# Binding a partly greasy, partly charged site on ATP synthase subunit delta

How does a small protein cover exposed hydrophobic side chains while accommodating the charges beside them? That was the problem posed by a patch of helix and loop on ATP synthase F1 subunit delta from Flammeovirgaceae.

The target sequence: MSAQSRVAVRYADALMSIAKEQNTLDAIRDNMEDIHDTISGSRELKTLLKSPIVPSEKKQNILDALFAEKVNPVVKNLLALLCDKDRTEVLDAIAVSYIEKYRNLNGIQKAIVVTAIELDEEMRADFVNKVKEISGKDKVELTSLVDSSIIGGYILTVDDREIDASISSKFRALRRELVA

The starting minibinder, 93 residues long: DFDLFDDDDDDGDDFEAELSFLFRLAIRLSGGNNDDELKELYREIMRAYRRYRRRRKDDDDDDDDDEDERILRGLLNRLFDLIERFFRRQARQ

Predicted starting complex, target first:
Amino acid sequence: MSAQSRVAVRYADALMSIAKEQNTLDAIRDNMEDIHDTISGSRELKTLLKSPIVPSEKKQNILDALFAEKVNPVVKNLLALLCDKDRTEVLDAIAVSYIEKYRNLNGIQKAIVVTAIELDEEMRADFVNKVKEISGKDKVELTSLVDSSIIGGYILTVDDREIDASISSKFRALRRELVA
Amino acid sequence: DFDLFDDDDDDGDDFEAELSFLFRLAIRLSGGNNDDELKELYREIMRAYRRYRRRRKDDDDDDDDDEDERILRGLLNRLFDLIERFFRRQARQ
Repeated sequence: MSAQSRVAVRYADALMSIAKEQNTLDAIRDNMEDIHDTISGSRELKTLLKSPIVPSEKKQNILDALFAEKVNPVVKNLLALLCDKDRTEVLDAIAVSYIEKYRNLNGIQKAIVVTAIELDEEMRADFVNKVKEISGKDKVELTSLVDSSIIGGYILTVDDREIDASISSKFRALRRELVA
Repeated sequence: DFDLFDDDDDDGDDFEAELSFLFRLAIRLSGGNNDDELKELYREIMRAYRRYRRRRKDDDDDDDDDEDERILRGLLNRLFDLIERFFRRQARQ
């Protein structure tokens, strides 16, 4: 675990503890998801948060404009603290760590499925049930991604396990067999 | 605020690299509408930075060092203000 990951975990632990005391676990999870999604979707924001030459005041003004009116006051205080400590580069890692802790606390299994075409509701429900069977958990957060290069079938990731049932993988296996 | 300006080890490459990242960021945020103005601001900042760095090595006139630093700070603040304004527009969507 990197030093930045250890710092992010400590901030996320503190945030989780406060959220439990205030009964705001869900609200703060929503705030962390919004922060993570916004940073992930903006190369510009990533660059700003990492910049050593942008003053903390400007970073704080930008973070306030993007998030402060939309988030729980505890999260607003976190943003200000990170600016004061010149630690804004770990903000995304804090958000990811909190979301992971939230899932663990609530028994939610995260899974990622990659398909050649977008899932409809019936297919999505089938994958959710499959993840429940694999993990033994009753709640699932399924993320679906589309990758036409797999041609068909699916690739399902549950924690560190990957089930590759893609058509492209089957063609590669057949090719190796025929070459032998 | 002076961390990069106080460094005396000929690592102006770090400042120039970080400034370049910020200018590319500013151009993307502007949507390409202000390219000429942003490029001129970049050139002004680089000229002011090189003058400031050169005079920092010459320690016989404190008044000139203060002016060079003030000019550089003013130019950088213009860039930072533009970046903040671009993000504020994004936040209203």

Every structure and effect here came from comparing computer predictions, and nothing was measured.

In the starting model, binder helix 1 ran from target Glu44 to the target loop around Ile53, while helix 3 faced target Lys58 through Leu66. Each mutant was made by substitution in the incumbent, the best binder so far, and judged against it.

## Along the two contact helices

The prediction was that Glu18 to Thr with Leu29 to Ile weakened binding severely. On helix 1, Glu18 had rested against target Pro52 and Ile53, and Leu29 against target Glu44; the mutant could not be placed reliably. Both replacements branch near the backbone, which may have suited the helix poorly.

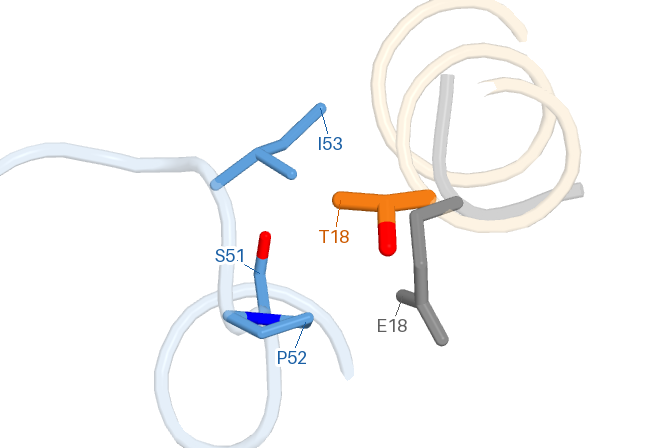
Glu18 to Thr, overlaid on the earlier pose, with the old side chain gray, the new one orange, and target Ser51, Pro52 and Ile53 blue. Each close-up shows one of several predicted models, with close polar atoms joined by dashes; the text counts only contacts that most of the models share.

Leu19 to Arg with Phe21 to Leu: predicted binding deteriorated sharply versus the incumbent. These helix 1 residues had only grazed target Ile53 and Thr47, respectively, yet no convincing complex remained. Such light contacts did not explain the loss.

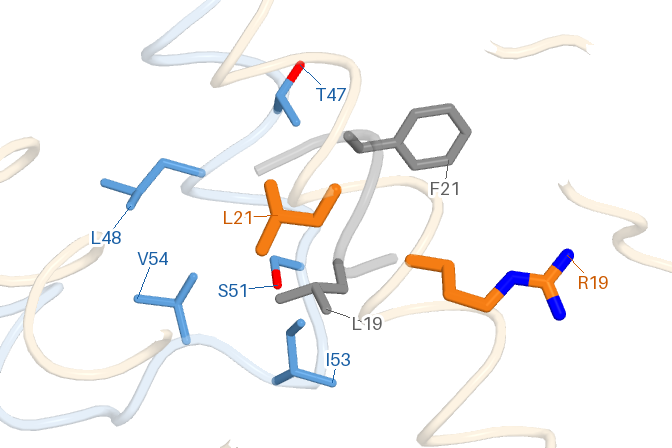
Leu19 to Arg and Phe21 to Leu, with target Thr47, Leu48, Ile53 and Val54.

The substitutions Arg28 to Ala and Glu84 to Gln badly compromised modelled affinity. Arg28 on helix 1 had formed a salt bridge with target Glu44. Glu84 on helix 3 had formed another with target Lys58 and hydrogen-bonded to target Asn61. Removing both charges plausibly left the binder without a dependable position, though their separate contributions were unknown.

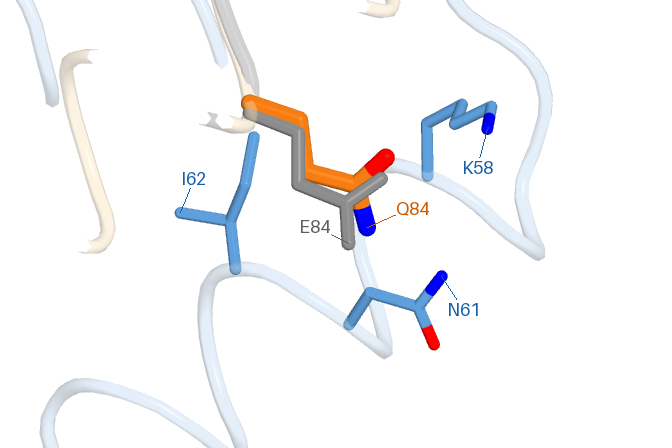
Glu84 to Gln, overlaid on the earlier pose, with target Lys58, Asn61 and Ile62.

Phe80 to Leu with Phe87 to Ala was predicted to weaken binding greatly. From helix 3, Phe80 had covered target Val54, Pro55 and Lys58, while Phe87 had nestled among target Glu44, Leu45, Leu48 and Ile62. The mutant's placement was uncertain, probably because smaller side chains buried less hydrophobic surface.

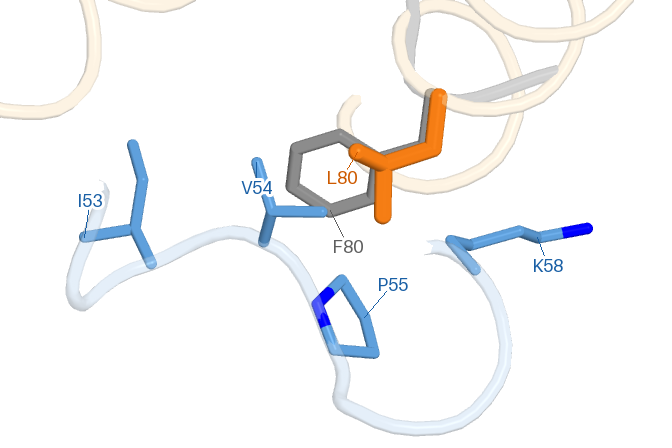
Phe80 to Leu, overlaid on the earlier pose, with target Val54, Pro55 and Lys58.

## Around the target's Ile53 loop

Leu4 to Tyr: computed binding held about steady, and the starting design remained the incumbent. Both side chains leaned on target Ile53 from a binder loop, suggesting room for a ring but no clear benefit from this one.

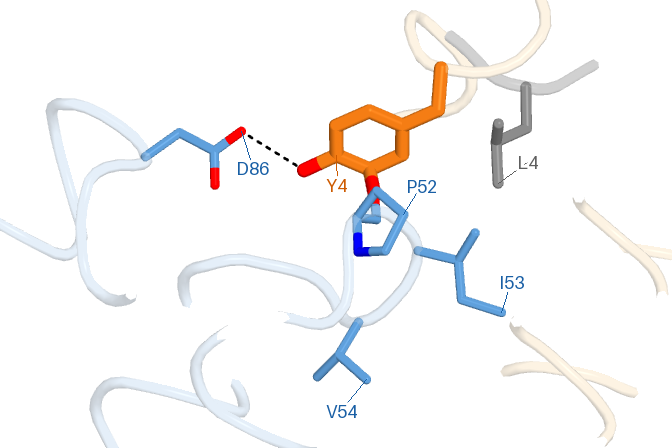
Leu4 to Tyr, with target Pro52, Ile53, Val54 and Asp86.

The Leu19 to Met substitution severely reduced predicted affinity. A marginal contact with target Ile53 gave way to a complex too uncertain to interpret. Perhaps leucine supported the binder's own fold, but the interface offered no explanation.

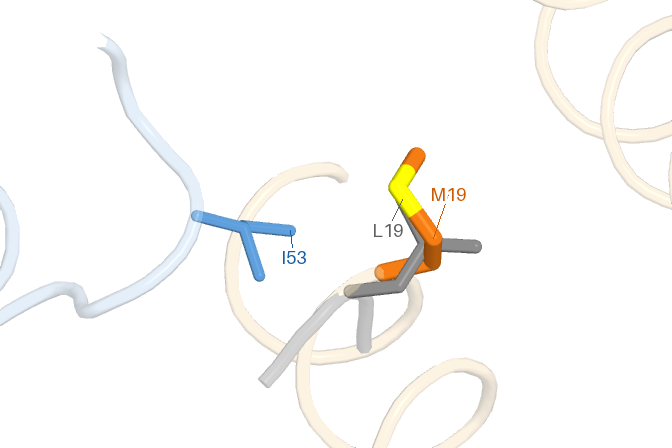
Leu19 to Met, with target Ile53.

The prediction for Phe5 to Leu with Glu18 to Gln was stronger binding, and this mutant became the incumbent. Binder loop position 5 made no consistent target contact before or after, while Gln18 lay against target Pro52 and Ile53 as glutamate had. A neutral amide may have been easier to bury against that nonpolar surface, but neither substitution was tested alone.

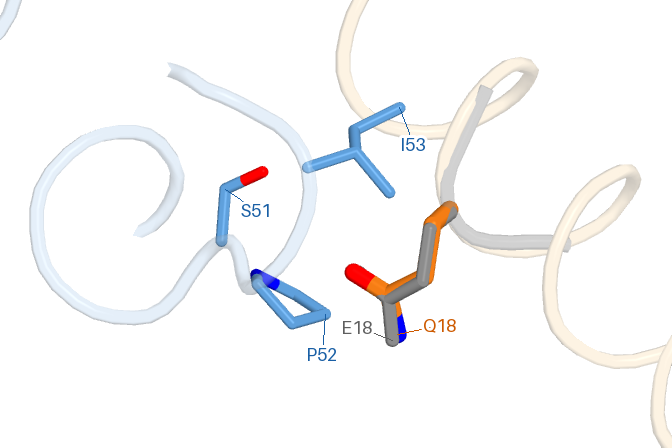
Glu18 to Gln, with target Ser51, Pro52 and Ile53.

Arg28 to Tyr with Phe80 to Met: modelled binding fell far below the incumbent's, and no trustworthy arrangement emerged. Tyrosine could not preserve the salt bridge to target Glu44, and methionine offered no flat ring to target Val54 and Pro55. Either loss might have been responsible.

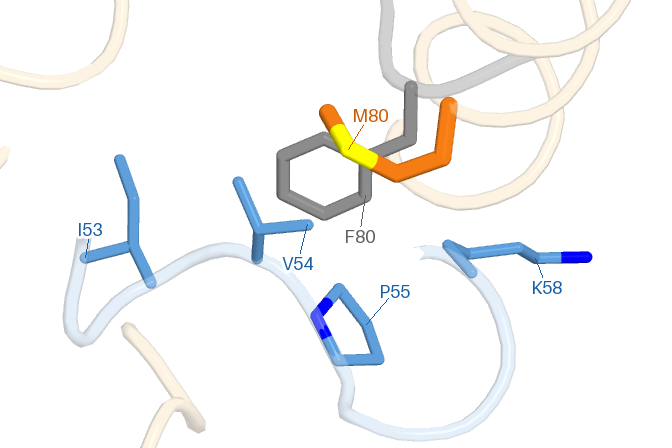
Phe80 to Met, with target Ile53, Val54, Pro55 and Lys58.

The substitutions Phe15 to Pro and Phe21 to Met largely spared predicted affinity, but were not kept. On helix 1, Pro15 lost phenylalanine's contact with target Ile53, and Met21 still only brushed target Thr47. Binder Leu19 now settled against Ile53, possibly compensating.

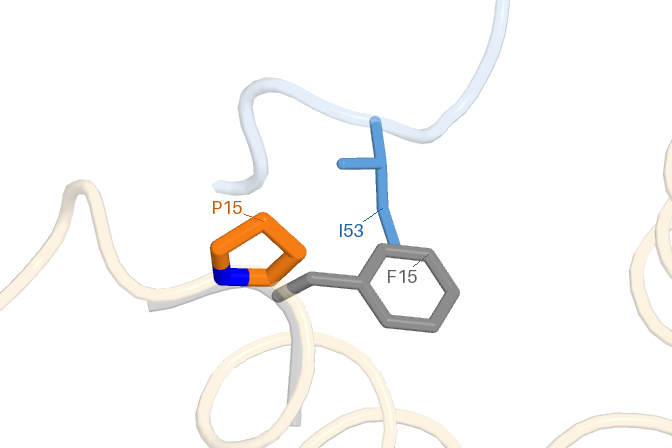
Phe15 to Pro, with target Ile53.

## The face of binder helix 3

Glu84 to Gly with Phe87 to Tyr was computed to weaken binding drastically, leaving no credible pose. Glycine removed the side chain that had engaged target Lys58 and Asn61, and may have loosened the helix. Tyrosine added a hydroxyl that might have been costly to bury near target Leu45 and Ile62.

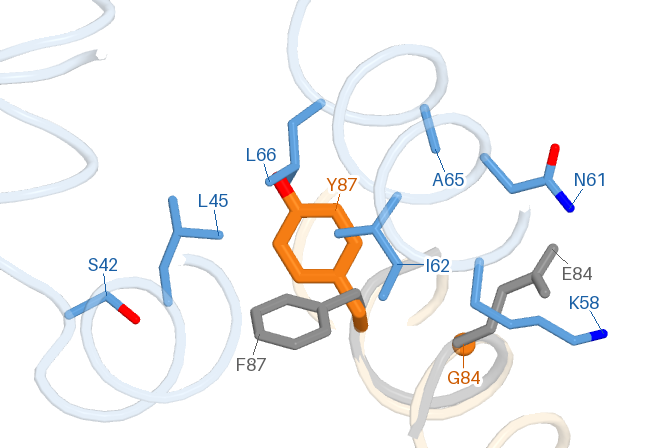
Glu84 to Gly and Phe87 to Tyr, overlaid on the earlier pose, with target Leu45, Lys58, Asn61 and Ile62.

Asp81 to Asn with Ile83 to Val: predicted binding declined versus the incumbent. The salt bridge from Asp81 to target Lys58 became a hydrogen bond, while Val83 skimmed target Leu48 and Ile62 as isoleucine had. The lost charge seemed the likelier cause, although it was not isolated.

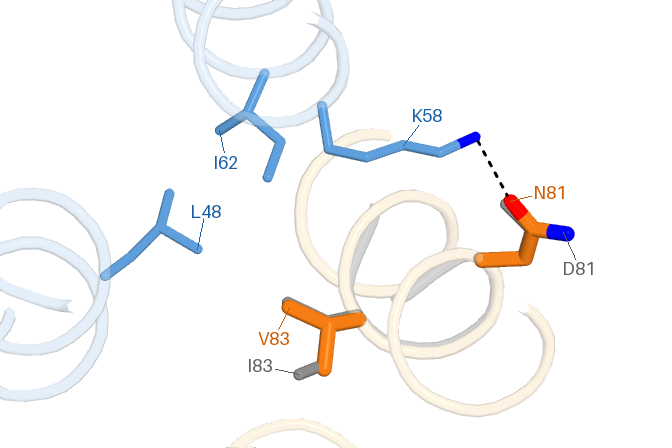
Asp81 to Asn and Ile83 to Val, with target Leu48, Lys58 and Ile62.

The Phe87 to Ile substitution compromised expected affinity. The binder adopted a different pose, with Ile87 against target Ile151 instead of the patch around target Leu45, Leu48 and Ile62. Hydrophobicity alone was apparently insufficient there, and the ring's size and shape probably mattered.

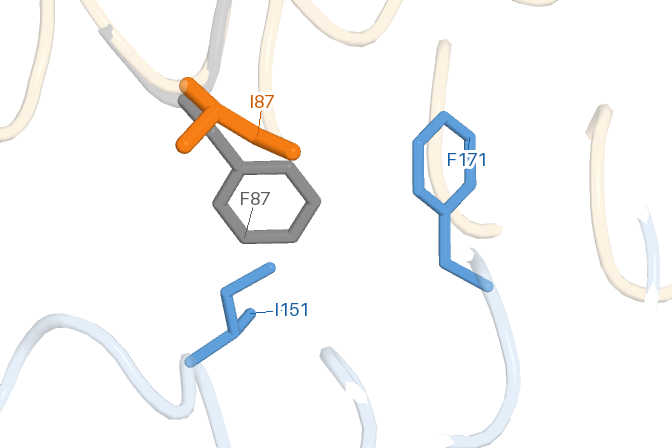
Phe87 to Ile, with the old binder overlaid on the new pose near target Ile151 and Phe171.

The prediction was that Phe80 to Glu left binding roughly unchanged, so the incumbent stayed. The pose changed, however: Glu80 lay against target Ile151 and Phe171 and formed a salt bridge with target Arg175. The tie therefore gave no evidence that the original surface, around target Val54 and Pro55, tolerated a charge.

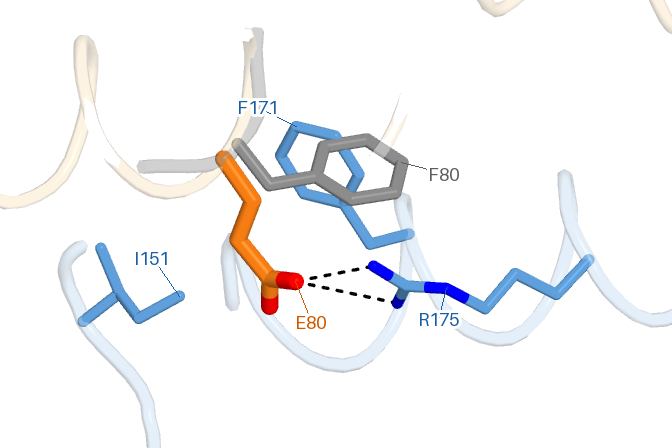
Phe80 to Glu, with the old binder overlaid on the new pose near target Ile151, Phe171 and Arg175.

## The rim and centre of the site

Leu19 to Tyr with Leu29 to Tyr: computed binding deteriorated steeply. Leu19 had lain at the fringe of target Ile53 and Leu29 against target Glu44; the mutant had no reliable placement. Crowding was possible, but every mutant replacing Leu19 had fared badly, so Tyr29 could not be singled out.

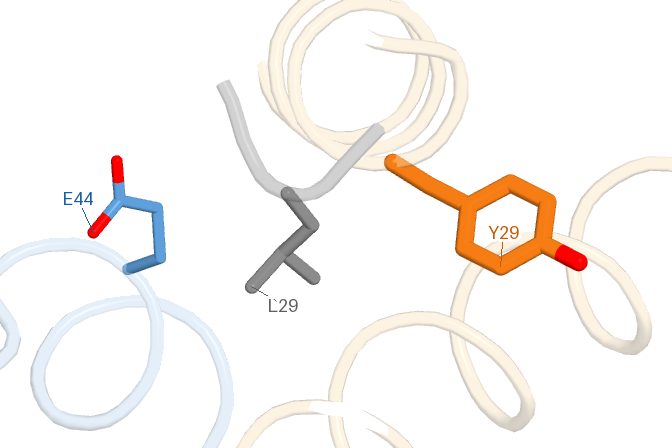
Leu29 to Tyr, with target Glu44.

The substitutions Leu4 to Phe and Arg88 to Lys boosted predicted affinity, and both were carried forward. In the incumbent, Leu4 had no longer touched the target consistently, and Phe4 restored contact with target Ile53. On helix 3, Arg88 had pressed against target Ala65, whereas Lys88 only grazed that residue and target Asn61. The regained hydrophobic contact was a tempting explanation, but the changes came together, and Tyr4 had earlier brought no gain.

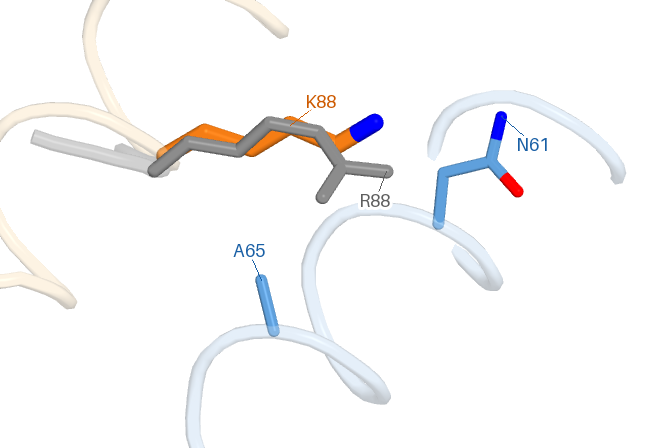
Arg88 to Lys, with target Asn61 and Ala65.

Leu22 to His with Phe80 to Met was predicted to make binding far weaker. Leu22 on helix 1 and Phe80 on helix 3 had both covered target Ile53 and Val54, and the mutant found no convincing fit. A polar ring and a flexible chain may have disrupted that shared hydrophobic cover.

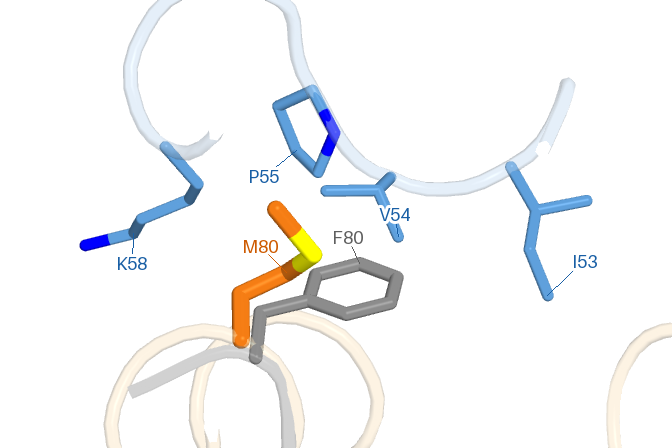
Phe80 to Met, overlaid on the earlier pose, with target Ile53, Val54, Pro55 and Lys58.

Leu25 to Val: predicted binding improved over the incumbent, and the substitution was kept. On helix 1, valine retained leucine's contacts with target Glu44 and Thr47 but gave up target Leu48. A shorter side chain may have let its neighbours seat more comfortably; the contacts alone did not explain the gain.

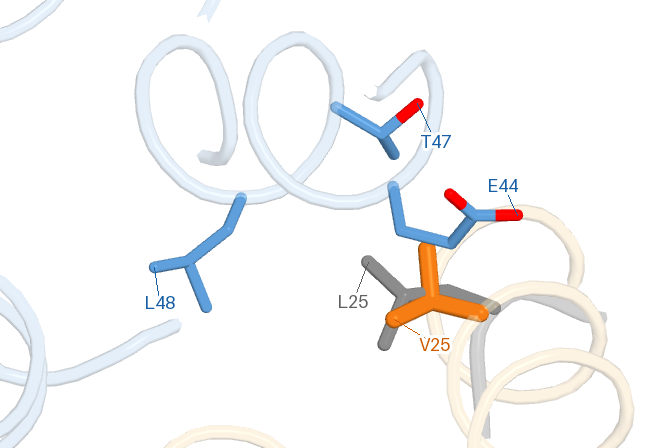
Leu25 to Val, with target Glu44, Thr47 and Leu48.

## The whole interface

The best design combined Leu4 to Phe, Phe5 to Leu, Glu18 to Gln, Leu25 to Val and Arg88 to Lys. Its predicted binding was far better than the starting design's, and its interface was modelled with confidence.

Its sequence: DFDFLDDDDDDGDDFEAQLSFLFRVAIRLSGGNNDDELKELYREIMRAYRRYRRRRKDDDDDDDDDEDERILRGLLNRLFDLIERFFKRQARQ

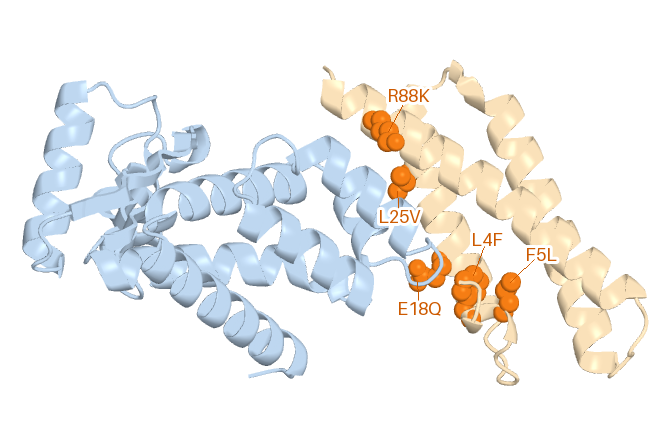
The final complex, with the target pale blue, the binder pale orange and the side chains that differ from the start as orange spheres.

So what did this target want? The predictions favored phenylalanine at binder position 87, against target Leu45, Leu48 and Ile62, and, on less direct evidence, at position 80, against target Val54 and Pro55. Around target Ile53 they favored uncharged cover from binder Phe4, Gln18 and Leu22, while binder Phe15 appeared replaceable. At binder position 25 they preferred compact valine to leucine, the only gain traced to a single substitution.

They also favored keeping complementary charges, with binder Arg28 facing target Glu44 and binder Asp81 and Glu84 facing target Lys58, although that evidence came from paired substitutions. The changes they argued against were neutralizing those salt bridges, giving up the helix 3 rings, and replacing binder Leu19, however little of the target it touched.